# Mutations in a minibinder against an Anopheles Nbr1 FW domain-containing protein

The target was an Nbr1 FW domain-containing protein from Anopheles.

Target sequence: MDPTDEEASANQLSSDDIEQNFLTQFSSMVTTDKEELIHQFQSIGENVNYSTATFFLDMTNWNLQAAVGCYFDFMAQNRQPSMKLLNDITVGKGEKITPNTAIKLTWLLQNNGEVAWPSGTYVSLRQIPNLREQNIPLSYEDLKYYVPAVLPNDTVTVSVQLVSPSTVGLFETVWSIYTPSGISFGDNIISRIEVSADGTMAVTQQFSHLQTSSTAELNPQQNAPESQPNQLDDSEMWG

Starting binder: SNLTLPERLELQILDLTGRRRTVREAFEADPGASSGIRLARRDRIAEYSRMVFSLIYQLPEADAAAAQ

This is the structural model for those sequences.
């Protein structure tokens, strides 16, 4: 496949016109600014090829600090992390959800790679395929669900929160796990939900929470110190 | 085919970077596209990134072979 940048730069054909000469100079100055960022990247990165610097800068919208950070995170990991979805263990799985209702999705994930997941690894919503053009209105910061460093072959339970759409129907959400640099790895996690006025999933989840709290009240645990892991939905990993 | 292996890898990285940029720009320029189109563009961007990462991993070995 031929690069298209050379075809897009046809303005070199009009460099004799004074007005076109000004526009060509301006275009060249913009290109020079990107070339300067590439050279700065190569200076910081030590022995970084021009093509590698160009890729990381393009990936980060030409933000030098972000590009260099992504590069060093990439180079510090000689092996890529990996993840396998073992099971969807959502409380109330298979039940319908009322509209505009917050629910918790829970998955059992395994590190099926050869390296521990780096500190700052997170799960986030990737996109909602199969939905008509309606985006779920989640803040960007609410989409990052940080996970602990998980050793190879170990598992972790991860929970995320999703607010159901206002319309009834069948919806599919896609979630991914990311390095701190924002590079996805492992399986895509697909969660299908059915929204209906008769939905019970949120009530089932709340009832499950109440049952755990009632058990704790009836038999108060001596492990109330704040250093104890949470017992409601992922305590086995911490305990 | 006068290019060394590392030179061929670098040209592939640049070509794929350009292709990824084109799809990303289309994705950002058309937020009103159908969800199927938007998903396909997101997947293509991710695929290009994985291809580039694979090539970047090959560069040290290719450089060593070219010194042969």
């Amino acid at each position: 496949m031929d690069p298209t940048d050379e075809e897009a730069s046809a303005n070199q054909l009009s460099s004799d016109d004074i007005e076109q000469n000004f526009l060509t100079q301006f275009s060249s100055m913009v290109t020079t600014d990107k070339e300067e960022l590439i050279h700065q990247f190569q200076s910081i990165g030590e022995n970084v090829n021009y093509s590698t610097a160009t890729f990381f800068l393009d990936m980060t919208n030409w933000n030098l600090q972000a590009a260099v950070g992504c590069y060093f995170d990439f180079m510090a990991q000689n092996r890529q992390p990996s993840m396998k979805l073992l099971n969807d263990i959502t409380v109330g799985k298979g039940e319908k959800i009322t509209p505009n209702t917050a629910i918790k999705l829970t998955w059992l994930l395994q590190n099926n790679g050869e390296v521990a997941w780096p500190s700052g690894t997170y799960v986030s919503l990737r996109q909602i395929p199969n939905l008509r053009e309606q985006n779920i209105p989640l803040s960007y910061e609410d989409l990052k669900y940080y996970v602990p460093a998980v050793l190879p072959n170990d598992t972790v339970t991860v929970s995320v929160q999703l607010v159901s759409p206002s319309t009834v129907g069948l919806f599919e959400t896609v979630w991914s796990i990311y390095t701190p640099s924002g590079i996805s790895f492992g399986d895509n996690i697909i969660s299908r939900i059915e929204v209906s006025a008769d939905g019970t999933m949120a009530v089932t989840q709340q009832f499950s929470h109440l049952q755990t709290s009632s058990t704790a009240e009836l038999n108060p645990q001596q492990n109330a110190p704040e250093s104890q892991p949470n017992q409601l939905d992922d305590s086995e990993m911490w305990g | 085919s006068n290019l060394t292996l590392p030179e061929r890898l670098e040209l592939q990285i640049l070509d794929l970077t350009g292709r990824r940029r084109t799809v990303r720009e289309a994705f950002e320029a058309d937020p009103g596209a159908s969800s199927g189109i938007r998903l396909a563009r997101r997947d293509r961007i991710a695929e290009y990134s994985r291809m580039v990462f694979s090539l970047i991993y090959q560069l040290p070995e290719a450089d060593a072979a070219a010194a042969q």

All structures and binding outcomes described here were predicted by computation, and none was measured.

(1) The A40G mutant was a far poorer predicted binder than the starting design, which remained the current lead. Binder Ala40, in helix 2, had no stable target contact, yet the mutant could not be placed reliably on the target. Glycine makes a backbone more flexible and may have destabilized the helix.

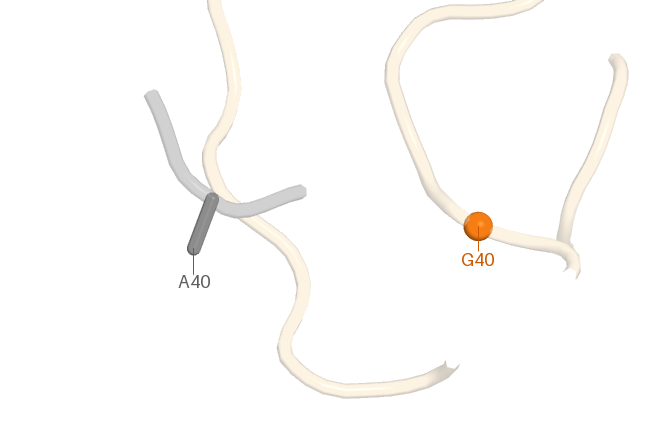
A40G on the earlier pose, with the old side chain gray, the new one orange and no target residue (blue in close-ups) near enough to draw. Only one of the repeated predictions is pictured each time, with dashes for its possible hydrogen bonds; the text counts only contacts that most of the models share.

(2) With R42L and S54D in helix 2, the binder came out far ahead in the prediction and became the current lead. Neither original residue had touched the target consistently. In the shifted pose, Leu42 only grazed target Arg126, and Asp54 found no steady partner. Removing a positive charge near Arg126 may have helped, but these sparse contacts did not explain so large a gain or single out either mutation.

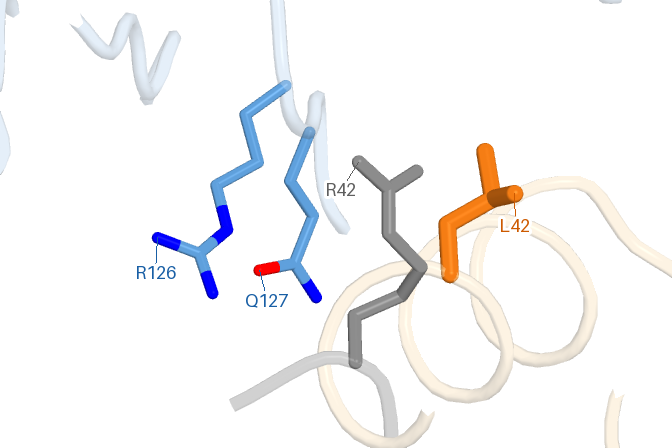
R42L with target Arg126 and Gln127.

(3) E10L, in helix 1, gave a much poorer predicted binder and was discarded. Binder Glu10 had lain against target Asn49 and Ser51 and hydrogen-bonded to both, whereas the mutant had no dependable pose. A leucine side chain cannot form hydrogen bonds, which probably made it a poor match for this polar patch.

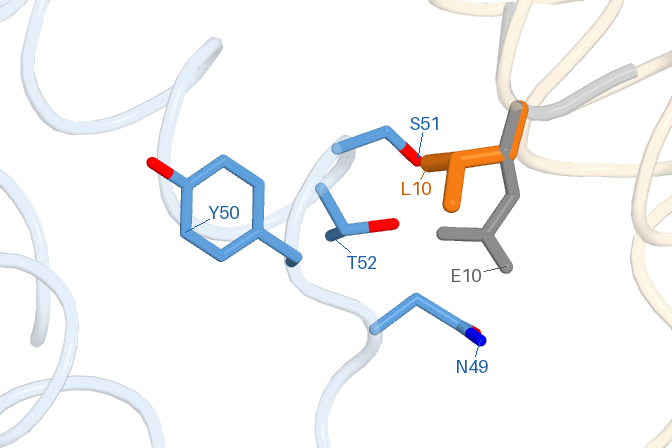
E10L on the earlier pose, with target Asn49, Tyr50, Ser51 and Thr52.

(4) Combining R24H and F53I left the prediction about level, and the current lead was retained. In binder helix 1, His24 lost the arginine's salt bridge and backbone hydrogen bond to target Asp58. In helix 2, Ile53 kept target Phe55 and Phe74 but exchanged Phe56, Met59 and Ile183 for Gln80. The pose shifted, and new hydrogen bonds may have compensated: binder Asp54 reached target Gln80, and binder Tyr57 reached the backbone of target Phe74.

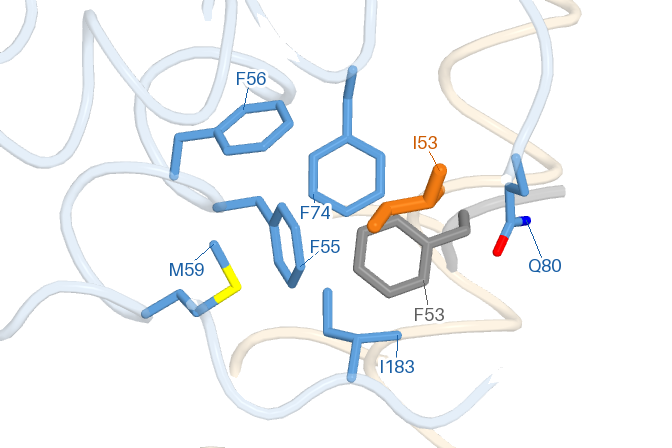
F53I with target Phe55, Phe56, Met59, Phe74, Gln80 and Ile183.

(5) The helix 2 pair L39M and L59F fell far behind in the prediction and was dropped. Binder Leu39 had made no lasting contact, while Leu59 had rested on target Asn49. No reliable pose emerged for the mutant. A phenyl ring may have been too bulky beside Asn49, although an effect of Met39 could not be excluded.

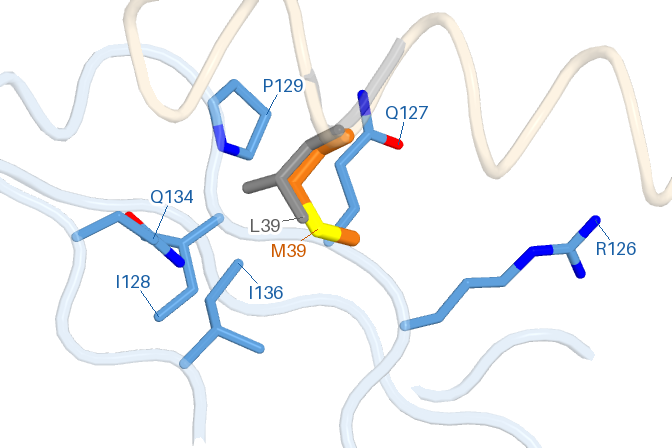
L39M on the earlier pose, with target residues including Arg126, Ile128 and Pro129.

(6) D43P made the design a far poorer predicted binder and was not kept. Binder Asp43 had no steady partner on the target, yet the mutant's placement became uncertain. Proline lacks the backbone hydrogen that helps hold a helix together, so it plausibly distorted helix 2.

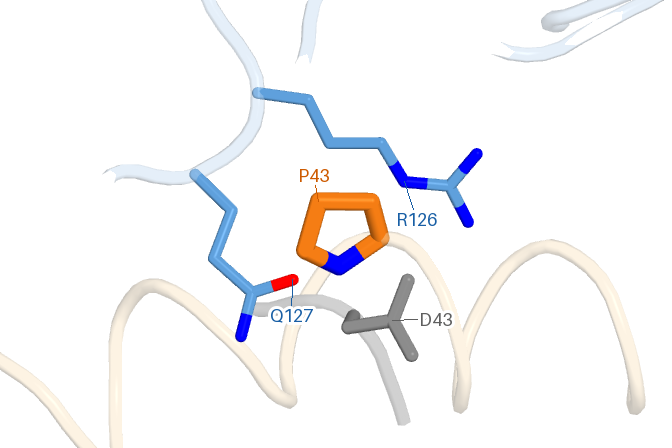
D43P on the earlier pose, with target Arg126 and Gln127.

(7) The prediction put I13Q far behind, leaving the current lead in place. Binder Ile13, in helix 1, had sat against target Ser51, and the glutamine mutant yielded no trustworthy pose. Although serine is polar, this contact seemed to depend on the close fit of a nonpolar side chain.

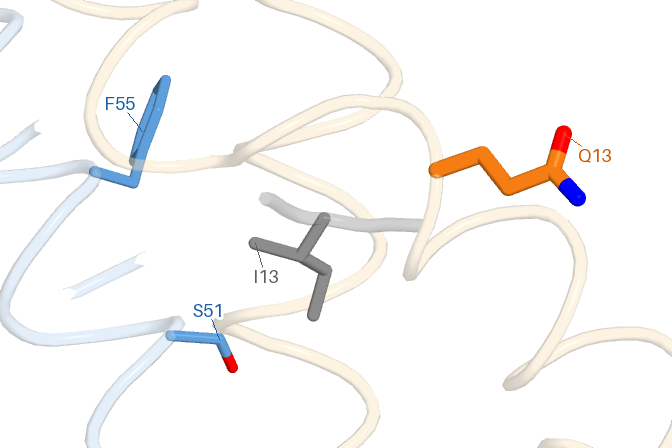
I13Q on the earlier pose, with target Ser51 and Phe55.

(8) G18R with Y57P produced a better predicted binder, which became the current lead. Binder position 18, in helix 1, had no stable contact before or after, and Pro57, in helix 2, leaned on target Phe74 as the tyrosine had. As the pose moved, binder Leu39 met target Val174, and binder Glu10 lost its hydrogen bond to target Asn49. Proline was thus tolerated at this point in the helix, but the contacts did not reveal which mutation helped.

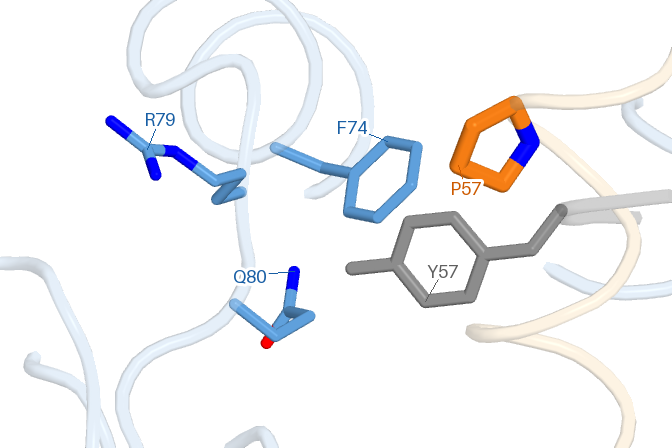
Y57P with target Phe74, Arg79 and Gln80.

(9) P60M came out ahead in the prediction and was carried forward. Binder Pro60, in helix 2, had made no consistent contact, whereas Met60 lay against target Met75. The pose adjusted, adding a hydrogen bond from binder Asp63 to target Asn49, while binder Leu39 and Asp43 lost their contacts with target Val174 and Asn188, respectively. The flexible, nonpolar methionine probably extended the hydrophobic interface, and removing proline may also have steadied the helix.

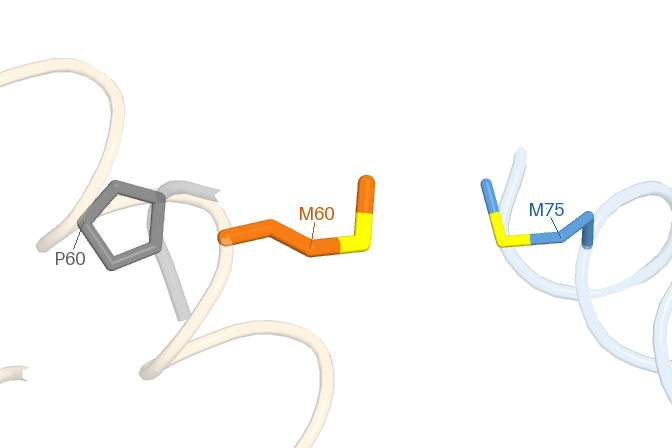
P60M with target Met75, the old binder laid onto the new pose.

(10) The mutant carrying D15H and S49R roughly tied with the current lead in the prediction and was not adopted. Binder position 15, in helix 1, remained without a steady partner. In helix 2, Ser49 had only brushed target Phe55, whereas Arg49 stretched across Phe55, Met59 and Ile183 and hydrogen-bonded to the backbone of target Ser184. Binder Arg20 also reached Phe55 in the altered pose. Why these added contacts brought no advantage was unclear.

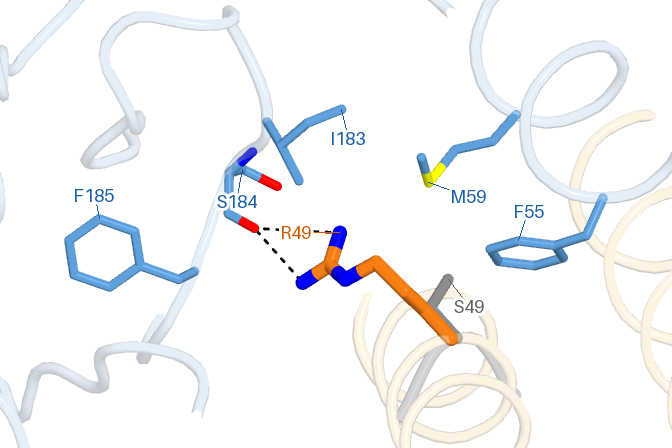
S49R in the new pose, with target Phe55, Met59, Ile183, Ser184 and Phe185.

(11) Together, E10D and R21L in helix 1 gave a poorer predicted binder and were set aside. Binder Asp10 still hydrogen-bonded to target Ser51 but lost glutamate's contact with Asn49 and its bonds to the Tyr50 and Ser51 backbone. Binder Leu21 touched target Met29, giving up arginine's salt bridge to Asp58. In the shifted pose, binder Arg20 paired with Asp58 instead, and binder Phe53 gained target Met59 and Ile183. The shorter acid, the lost arginine or both could have caused the decline.

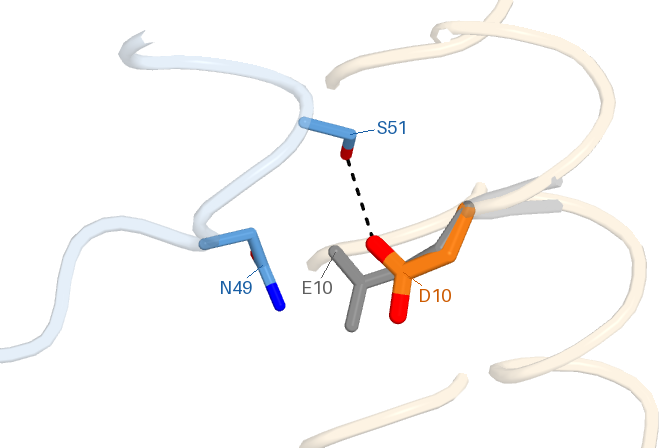
E10D in the new pose, with target Asn49 and Ser51.

(12) L11A plus F27Y made little difference to the prediction, so the current lead stood. Although the pose moved, neither binder position, both in helix 1, engaged the target steadily before or after, which probably explained their tolerance.

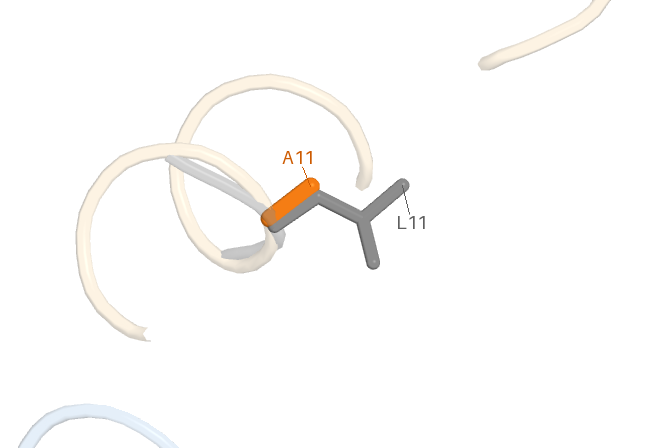
L11A in the new pose, with no target residue near enough to draw.

(13) R21I and F53E left the binder far behind in the prediction and were rejected. Binder Arg21 had formed a salt bridge with target Asp58, and binder Phe53 had nestled among target Phe55, Phe56 and Phe74. The mutant could not be positioned with confidence. Breaking the charge pair and bringing a carboxylate to an aromatic cluster were both plausible causes.

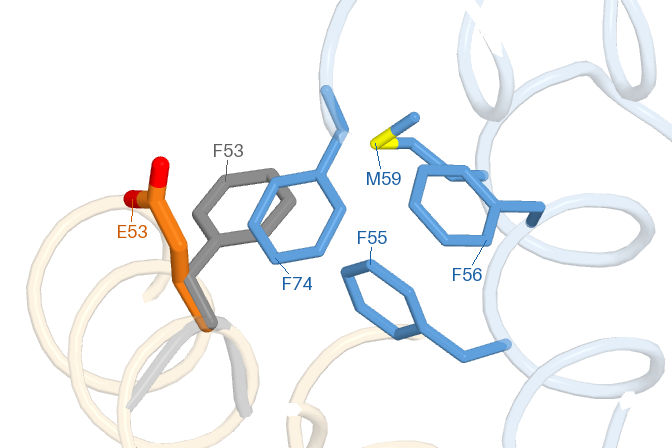
F53E on the earlier pose, with target Phe55, Phe56, Met59 and Phe74.

(14) Paired with F53Y, R21I again gave a far poorer predicted binder, and the current lead was unchanged. Binder Ile21 touched target Met29 and Asp58 without a salt bridge. Binder Tyr53 kept target Phe74 but left Phe55 and Phe56 for Gln80 and Ile183. Helix 1 contacts also rearranged, with binder Arg24 losing its bond to the Asp58 backbone. The tyrosine hydroxyl may have suited the aromatic cluster poorly, but R21I could have accounted for this result and the previous one.

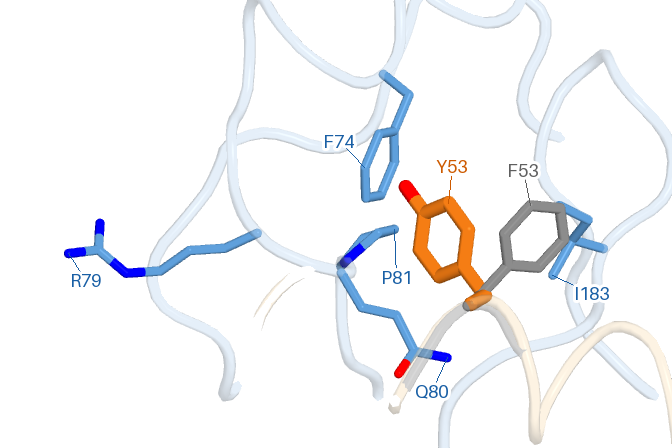
F53Y in the new pose, with target Phe74, Arg79, Gln80, Pro81 and Ile183.

(15) The helix 1 mutations I13Y and R20F came out far behind in the prediction and were not retained. Binder Ile13 and Arg20 had rested on target Ser51 and Met59, respectively, and the mutant had no well-defined pose. Either rigid ring might have crowded the interface.

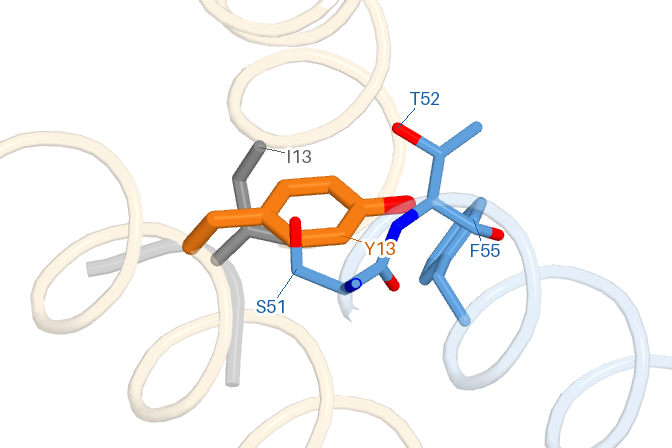
I13Y on the earlier pose, with target Ser51, Thr52 and Phe55.

(16) I13L with L14P was a much poorer predicted binder and was discarded. Binder Leu13 kept target Ser51 and added Thr52, but Pro14 held only Ser51, losing Tyr50 and Thr54. In the shifted pose, binder Glu10 lost its packing against Asn49 and Ser51 and its bond to the Ser51 backbone. Disruption of helix 1 by proline seemed the likelier cause, though it was not tested alone.

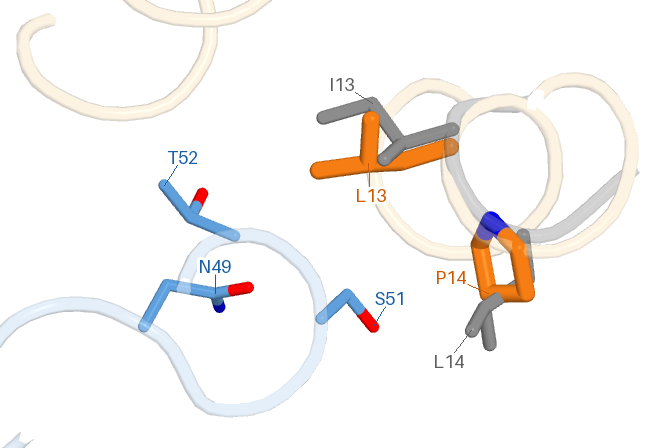
I13L and L14P in the new pose, with target Asn49, Ser51 and Thr52.

(17) With L14I and R20K in helix 1, the mutant finished far behind in the prediction and was dropped. Binder Ile14 kept target Ser51 but lost Tyr50 and Thr54. Binder Lys20 merely skimmed target Phe55, Asp58 and Met59, where arginine had lain against Met59. The pose moved, and binder Arg21 and Arg24 each lost part of their hold on Asp58. Both mutations preserved chemical class, suggesting that side-chain shape mattered at one or both positions.

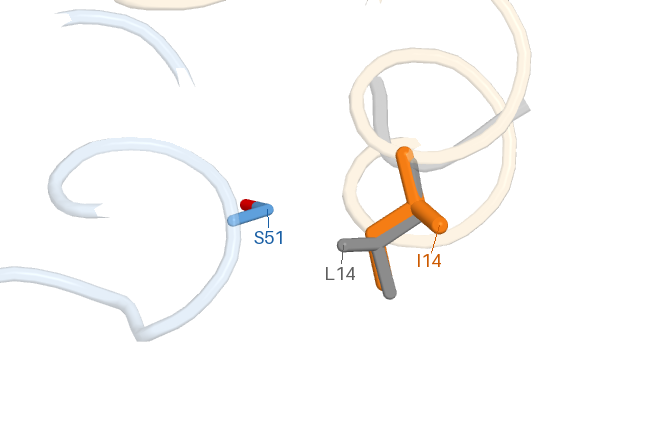
L14I in the new pose, with target Ser51.

The best design was mutant 9, which carried G18R, R42L, S54D, Y57P and P60M. It was a far better predicted binder than the starting design, with a confidently modelled interface.

Final binder: SNLTLPERLELQILDLTRRRRTVREAFEADPGASSGIRLARLDRIAEYSRMVFDLIPQLMEADAAAAQ

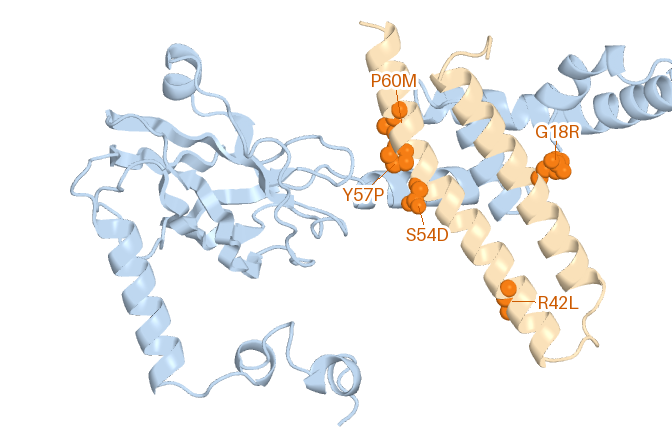
The final complex, with the target pale blue, the binder pale orange and side chains that differ from the start as orange spheres.

On binder helix 1, the predictions favored a long, hydrogen-bonding glutamate at position 10 for target Tyr50 and Ser51, supported by aliphatic Ile13 and Leu14. Further along, binder Thr17 and Arg20 covered target Phe55, Asp58 and Met59, while positively charged Arg21 and Arg24 paired with Asp58. Every mutant lacking Arg21 fell behind, though each carried a second mutation; Arg24 was replaced once without net cost.

On binder helix 2, they favored nonpolar side chains at positions 52, 53, 56, 57 and 60, facing target Phe55, Phe56, Phe74 and Met75, with binder Leu59 and a hydrogen-bonding Asp63 beside target Asn49. They disfavored leucine at binder position 10, glutamine at 13, and the helix-weakening Gly40 and Pro43, even though those last two positions lacked steady contacts in the designs being mutated. Less certainly, since the evidence came from paired mutations, they argued against replacing binder Leu14 or Arg20, adding rings at 13 or 59, and placing a charged or polar group at 53.